# Nanobody changes at the surface of a Sinorhizobium serine hydrolase

The nanobody covers a patch of strands, flanking helices and loops on a serine hydrolase family protein from Sinorhizobium. This surface mixes hydrophobic side chains with glycines and a few charged residues. All structures and shifts in binding described here come from computation, and none is measured.

Target sequence: MAKTLIVPGLFGSGEGHWQRHWLADHLGAAIVEQEDWNRPTLARWRAALEAEIARHETVDLVAHSLGSVLVAALADRALAKRVRSALLVAPCDLDETERLHPGAIDFGVMPNLVLPFPSLIVGSLNDPYMPFDRLKPLSGTWGSGLVDLGHAGHINVASGFGRWAHGYDLLKVLNGMGRLKPQAPATRKNPGSLSVVDTDTRQTLPQLPSSRPEGVKSSSPR

Starting nanobody: QVQLVESGGGLVQAGGSLRLSCAASGITLSDSISAWYRQDPGKQRALVARITDYGSTSYDDSVKGRFTISRDNAKNTVHLQMNSLKPEDTAVYYCNALSLRRAKLYWGQGTQVTVSS

Computed backbone of the complex, before any changes:
Amino acid sequence: MAKTLIVPGLFGSGEGHWQRHWLADHLGAAIVEQEDWNRPTLARWRAALEAEIARHETVDLVAHSLGSVLVAALADRALAKRVRSALLVAPCDLDETERLHPGAIDFGVMPNLVLPFPSLIVGSLNDPYMPFDRLKPLSGTWGSGLVDLGHAGHINVASGFGRWAHGYDLLKVLNGMGRLKPQAPATRKNPGSLSVVDTDTRQTLPQLPSSRPEGVKSSSPR
Amino acid sequence: QVQLVESGGGLVQAGGSLRLSCAASGITLSDSISAWYRQDPGKQRALVARITDYGSTSYDDSVKGRFTISRDNAKNTVHLQMNSLKPEDTAVYYCNALSLRRAKLYWGQGTQVTVSS
């Protein structure tokens, strides 16, 4: 059974945060503890995340903000093989985070490798930590799906996100997807080059119809 | 009412090409993560290629450089172009789509690909 690990961002996730509700709603979920929530470094935070992952055969990761960037920094790490799926909520841009909180973080550059596990970015059109026009190419770089919640701020308590039940559904479906091997390093030879077909950049989702009857379709062994 | 229908499978000689299509109704593929899987007899389905809602693609190493996943938003279809086919590519190929809005995964019925030496 996969363990759900909650990965908070800068300053942690305080009372009322959707990640705290996640811990309360799912007894099998656990938070990844960090020694210092206020002065994160990639080295210390990744070591703590990896130590927690190593305690389990398989994990799902549910991350917010800098925590989402931390999860993406697992792409070339041996323990990434234990990650079944990752929900990457409101990843922050490291330059914007430095601007908003000078000297607070030491995370280097944005991770730029394709993630070796299924992942979904949950973004916001007006996130002060991440311009959407930077988030969209980032989803391509990581090989993640991208859904936006409209004008949802930083998807935190301040923008009205307490208990967020849709996130539970997204993780559940994402857990049904298989692993893909990351793309070869060729994507690094041309950072920012679009070697895949550009896609439509949707800002809103269309109405969706009801589900299908199941009696005729072949089943998957999944 | 959601339906994914694969087509384009068949028998082909090694070195040949096939193009699989997956037509969707009841969901919009430009709002979905779509993928192709294949299943060898007696084995579990294995992920072959994925295309995200924003068009980013990823491939299993065994098909990289030979297979290309793409999406036609106007026709609401996902394709798998399979070039330089090998006998080990013989499998039933399935498309699926994860509807991000519905948080639900839908599967097609599968199409057989047979590569003869």
């Amino acid at each position: 059974m996969a363990k759900t690990l909650i990965v908070p961002g800068l300053f942690g996730s305080g009372e009322g945060h959707w990640q705290r509700h996640w811990l309360a709603d799912h007894l099998g979920a656990a938070i990844v503890e960090q020694e210092d929530w206020n002065r994160p470094t990639l080295a210390r935070w990744r070591a703590a995340l990896e130590a927690e992952i190593a305690r389990h055969e398989t994990v799902d990761l549910v991350a917010h903000s800098l925590g989402s960037v931390l999860v993406a920094a697992l792409a070339d790490r041996a323990l990434a093989k234990r990650v079944r799926s990752a929900l990457l909520v409101a990843p922050c841009d490291l330059d914007e985070t430095e601007r908003l909180h000078p000297g607070a973080i030491d995370f280097g550059v944005m991770p730029n490798l394709v993630l070796p596990f299924p992942s979904l970015i949950v973004g916001s059109l007006n996130d002060p930590y991440m311009p959407f026009d930077r988030l969209k190419p980032l989803s391509g770089t990581w090989g993640s799906g991208l859904v936006d919640l409209g004008h949802a701020g930083h998807i935190n308590v301040a923008s009205g996100f307490g208990r967020w039940a849709h996130g539970y559904d997204l993780l559940k479906v994402l857990n049904g997807m298989g692993r893909l091997k990351p793309q070869a390093p060729a994507t690094r030879k041309n950072p920012g080059s679009l070697s895949v077909v550009d896609t439509d950049t949707r800002q809103t989702l269309p109405q969706l119809p009801s589900s299908r009857p199941e009696g005729v379709k072949s089943s998957s062994p999944r | 009412q959601v339906q994914l229908v694969e087509s384009g499978g068949g028998l082909v000689q090694a070195g040949g090409s096939l193009r699989l299509s997956c037509a969707a109704s009841g969901i919009t593929l430009s709002d979905s993560i779509s993928a192709w899987y294949r299943q060898d007899p007696g084995k579990q389905r294995a992920l072959v290629a994925r295309i995200t809602d924003y068009g980013s693609t990823s491939y299993d190493d065994s098909v990289k450089g030979r297979f290309t996943i793409s999406r036609d938003n106007a026709k609401n279809t996902v394709h798998l172009q399979m070039n330089s086919l090998k006998p080990e590519d013989t499998a039933v190929y399935y498309c699926n789509a994860l509807s991000l809005r519905r948080a639900k995964l839908y599967w097609g019925q599968g199409t057989q690909v047979t590569v003869s030496s």

At the start, the binder's CDR2 loop lies along target Ser144 to Leu146 and the helix bearing Lys136 and Gly140. CDR1 and CDR3 meet around target Met177, while the framework covers target Gly178 and Leu180. Each mutant is compared with the baseline, the best design so far.

## p.Gly55Asn

This CDR2 change leaves predicted affinity about the same, and the baseline keeps glycine. Neither residue holds a steady contact with the target. The pose shifts, costing binder Thr52 its contact with target Ser144 and binder Ser56 its hydrogen bond to target Gly140, without an evident net penalty.

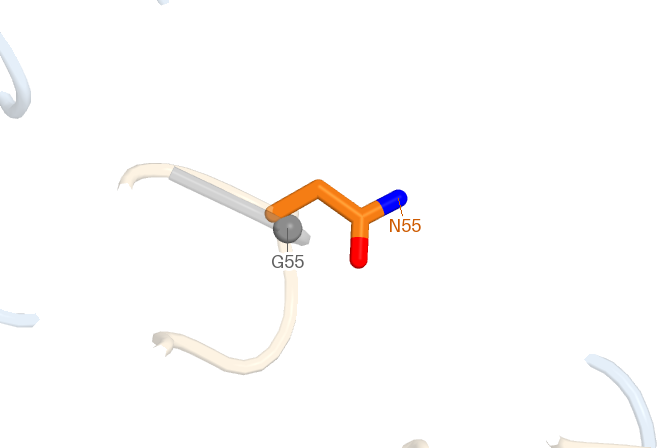
In this view of p.Gly55Asn, the old residue is gray and the new one orange, with no target residue (blue in close-ups) near enough to draw. Dashes in these pictures mark polar contacts in a single prediction; the text goes by what most predictions agree on, which may be fewer bonds.

## p.Tyr54Gln

Glutamine at this CDR2 position is predicted to boost binding and joins the baseline. Like tyrosine, it rests against target Lys136 and Leu146. In the shifted pose, binder Arg50 gains a hydrogen bond to the backbone of target Met177, while binder Ser58 and Ala103 leave target Leu180 and Leu170, respectively. A slimmer, flexible side chain may let the loop settle better.

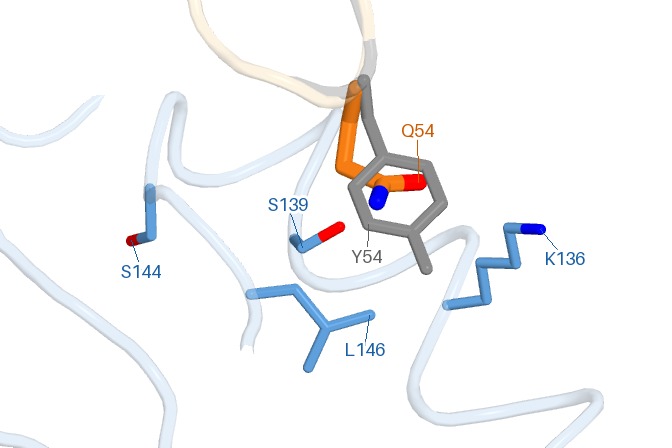
The p.Tyr54Gln change is shown with target Lys136, Ser139, Ser144 and Leu146.

## p.Ser56Lys

The lysine mutant comes out far behind in the prediction and is dropped. Binder Ser56, in CDR2, hydrogen-bonds to the backbone of target Gly140, whereas the mutant cannot be placed reliably on the target. A long, charged side chain may not fit so close to the helix.

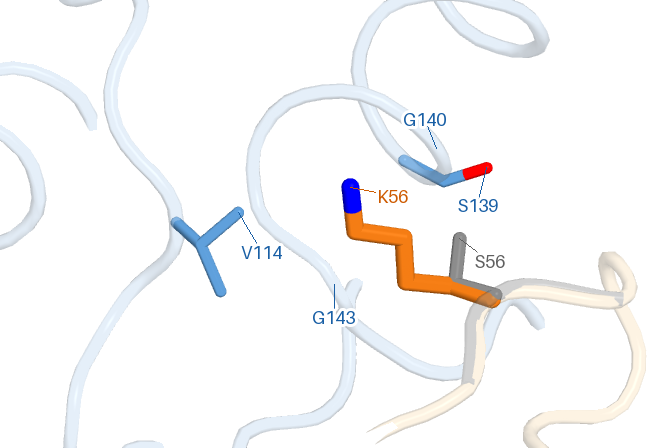
Here p.Ser56Lys is overlaid on the earlier pose, beside target Val114, Ser139, Gly140 and Gly143.

## p.Asp53Glu

Predicted affinity decreases sharply with this CDR2 change, so aspartate stays. Binder Asp53 lies against target Gly145 and hydrogen-bonds to the backbone of Leu146. Glutamate yields no trustworthy pose. Since the charge is unchanged, its extra methylene is the likely difficulty beside the strand.

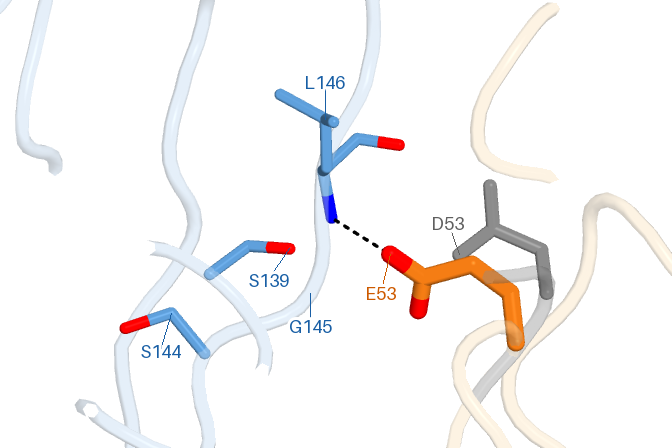
Target Ser139, Ser144, Gly145 and Leu146 surround p.Asp53Glu.

## p.Ser56Gly

Removing this CDR2 side chain is computed to be unfavorable, and the baseline stands. The hydrogen bond to target Gly140 disappears, and glycine finds no lasting contact in the shifted pose. The cost could reflect the lost bond, lost bulk or a floppier loop, which this mutant alone cannot separate.

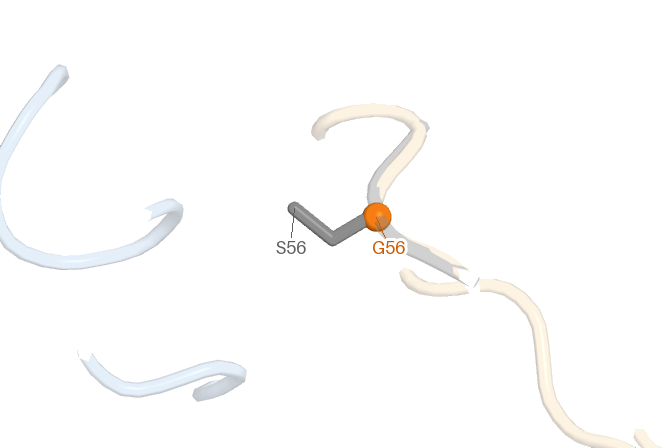
The p.Ser56Gly site appears with no target residue close enough to draw.

## p.Arg101Asp

This charge reversal in CDR3 is predicted to diminish binding greatly and is not kept. Binder Arg101 only grazes target Ser218, yet the mutant has no dependable pose. That faint contact does not explain the result, though altered loop shape or electrostatics might.

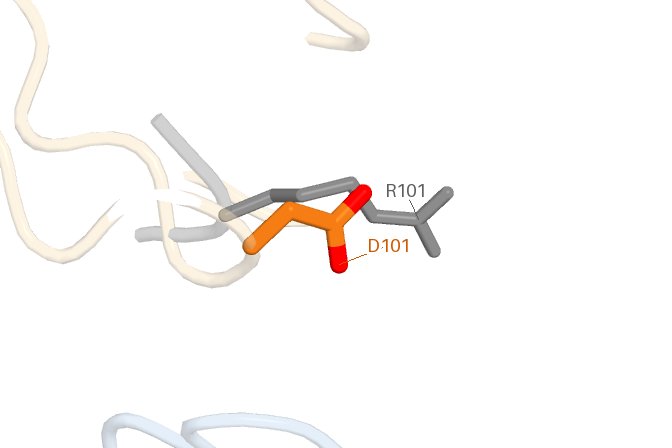
The p.Arg101Asp change is shown with no target residue in drawing range.

## p.Thr52Gln

With glutamine here in CDR2, the nanobody is predicted to bind much more weakly, so threonine remains. Binder Thr52 sits against target Ser144, while the mutant's placement is uncertain. The longer side chain may crowd a spot where the chains approach closely.

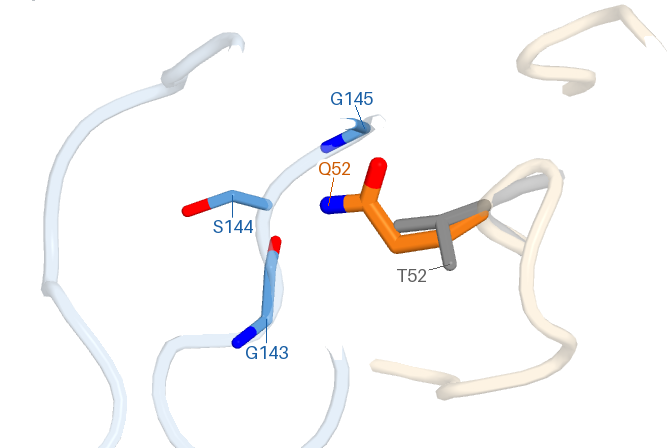
Laid onto the earlier pose, p.Thr52Gln appears with target Gly143, Ser144 and Gly145.

## p.Thr52Asp

Aspartate at the same position is computed to be strongly unfavorable and is also discarded. Again, no reliable arrangement replaces the threonine contact with target Ser144. Length alone cannot account for both results, which suggests that threonine's compact, branched, uncharged side chain suits the site.

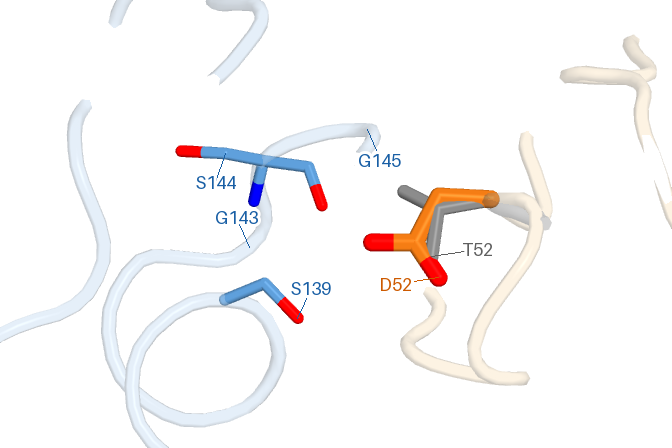
Target Ser139, Gly143, Ser144 and Gly145 frame p.Thr52Asp, overlaid on the earlier pose.

## p.Asp53Asn

Predicted affinity increases when this CDR2 acid becomes an amide, and the mutant becomes the baseline. The hydrogen bond to the backbone of target Leu146 persists. As the pose moves, contact with target Gly145 passes from binder residue 53 to Thr52, and binder Arg50 loses its bond to target Met177. Asparagine keeps aspartate's length, unlike glutamate, and its neutral group is probably easier to bury against backbone.

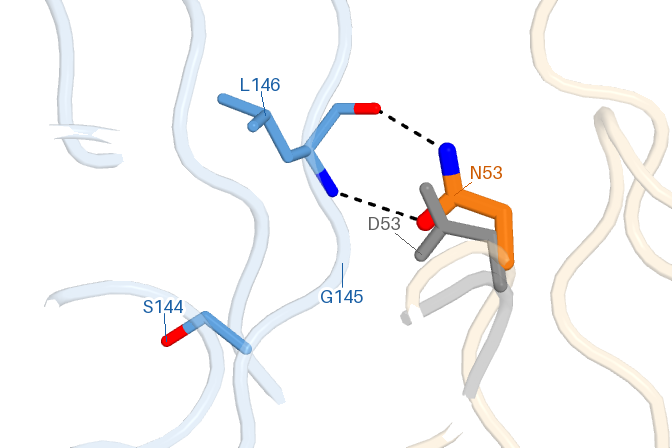
The p.Asp53Asn change is drawn beside target Ser144, Gly145 and Leu146.

## p.Gln54Tyr

Restoring tyrosine in CDR2 is predicted to diminish binding, so glutamine stays. In this baseline, binder Gln54 contacts target Leu146. Tyrosine also reaches target Phe132 and Lys136 and hydrogen-bonds to Asp148, while the shift brings binder Leu100 onto target Val147. These added contacts do not explain the loss, but the preference for glutamine now holds in both backgrounds.

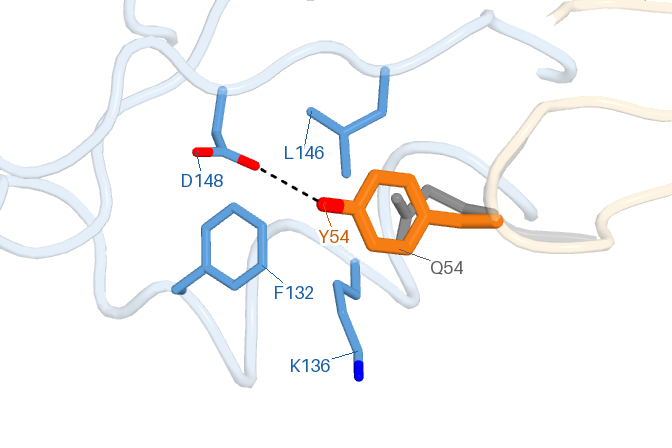
Target Phe132, Lys136, Leu146 and Asp148 are shown around p.Gln54Tyr.

## p.Ile33Asn

This CDR1 mutant comes out far behind in the prediction and is set aside. Binder Ile33 nestles against target Gly145 and Met177, whereas asparagine retains only Met177. The shifted pose adds contacts from binder Tyr37, Ser56 and Leu100, but these apparently cannot offset placing a polar amide in a hydrophobic spot.

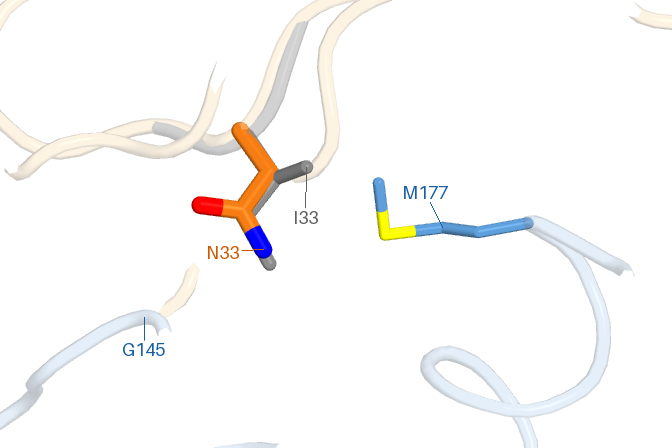
The p.Ile33Asn change appears with target Gly145 and Met177.

## p.Leu105Ile

This CDR3 change is predicted to boost binding greatly and is carried forward. Leucine rests on target Gly176, while isoleucine only brushes Lys172 and Gly176. The pose adjusts so that binder Tyr37 hydrogen-bonds to the backbone of target Gly178 and binder Leu98 meets target Gly176. The benefit may therefore be indirect, with the relocated side-chain branch letting neighbors seat better.

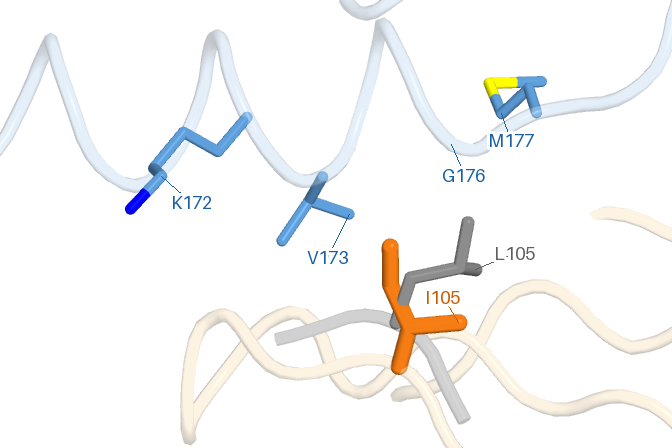
Target Lys172, Val173, Gly176 and Met177 accompany p.Leu105Ile.

## p.Ser56Ala

Alanine at this CDR2 position comes out about level in the prediction, and serine is retained. The pose shifts and the hydrogen bond to target Gly140 is lost, but contact with target Gly143 survives. The hydroxyl thus seems dispensable, and glycine's earlier penalty more plausibly reflects flexibility or the missing beta carbon.

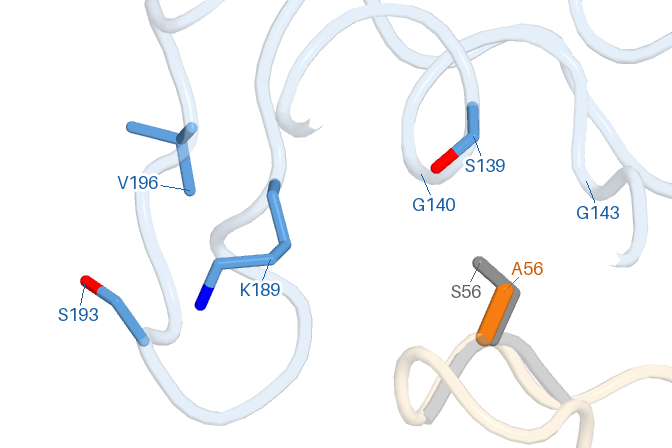
The p.Ser56Ala change is shown with target residues including Ser139, Gly140 and Gly143.

## p.Ser58Phe

With phenylalanine here in CDR2, the nanobody is predicted to bind more tightly, giving a new baseline. Serine scarcely reaches target Leu180, whereas the ring, in an adjusted pose, lies against target Val114, Gly143 and Leu180. It probably buries hydrophobic surface that serine leaves open.

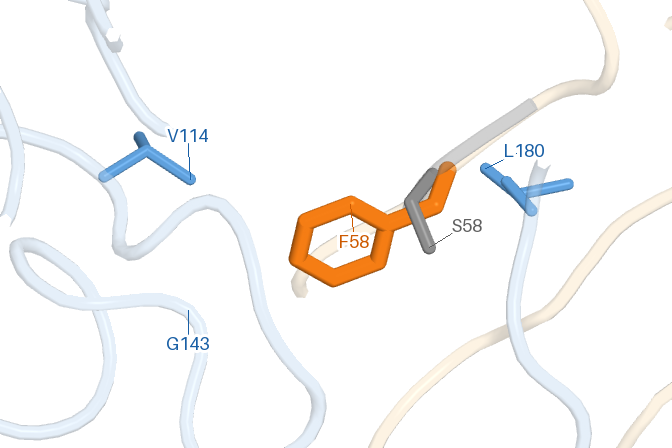
Target Val114, Gly143 and Leu180 are drawn around p.Ser58Phe.

## p.Ser56Ala

On the baseline carrying Phe58, this change leaves predicted affinity essentially unchanged, and serine stays. Both side chains touch target Gly143 despite a shift in pose, consistent with either small residue being sufficient.

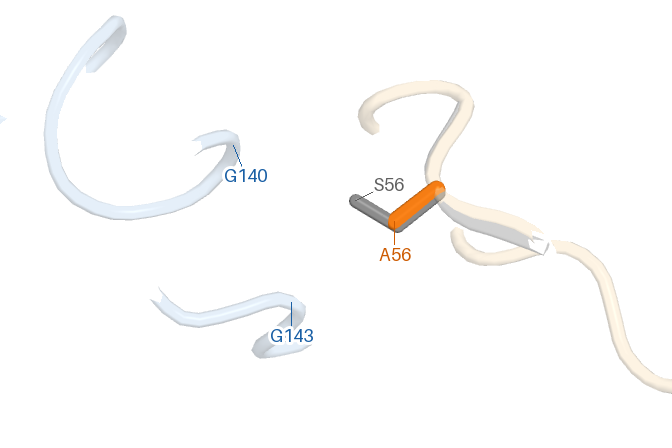
Here p.Ser56Ala appears beside target Gly140 and Gly143.

## The resulting design

The best design carries p.Asp53Asn, p.Tyr54Gln, p.Ser58Phe and p.Leu105Ile. It is predicted to bind far more tightly than the starting nanobody, and its interface is modelled with confidence.

Final nanobody: QVQLVESGGGLVQAGGSLRLSCAASGITLSDSISAWYRQDPGKQRALVARITNQGSTFYDDSVKGRFTISRDNAKNTVHLQMNSLKPEDTAVYYCNALSLRRAKIYWGQGTQVTVSS

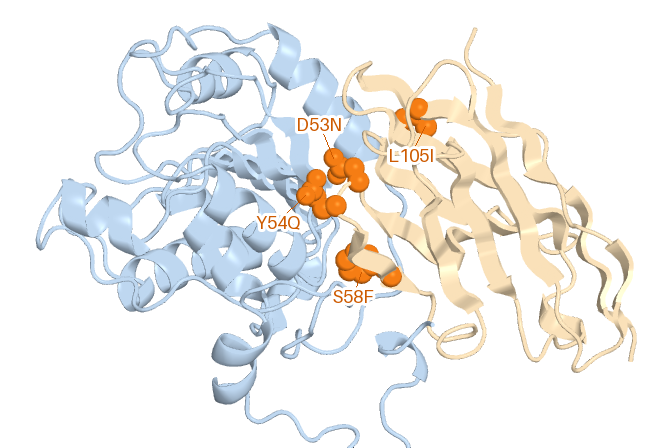
The final complex shows the target in pale blue and the binder in pale orange, with side chains that differ from the start as orange spheres.

## What this target wants from a binder

Along target Ser144 to Leu146, the predictions favor compact, neutral CDR2 residues: threonine at binder position 52 and asparagine at 53, which bonds to the strand's backbone. They prefer glutamine to tyrosine at binder position 54, and accept serine or alanine at 56.

Around this polar stretch, they favor hydrophobic coverage, with binder Ile33 against target Met177 and binder Phe58 across target Val114 and Leu180. Isoleucine is preferred at binder position 105 despite its light contact. Binder Leu47, Leu98 and Leu100 add packing, and binder Tyr37 and Arg50 bond to the backbone of target Gly178, although no mutant tests these directly.

In the binder, the predictions argue against glutamine or aspartate at 52, glutamate at 53, lysine or glycine at 56, a polar amide at 33 and charge reversal at 101. Overall, they appear to favor a close fit to the target's backbone and hydrophobic patches over simply adding contacts.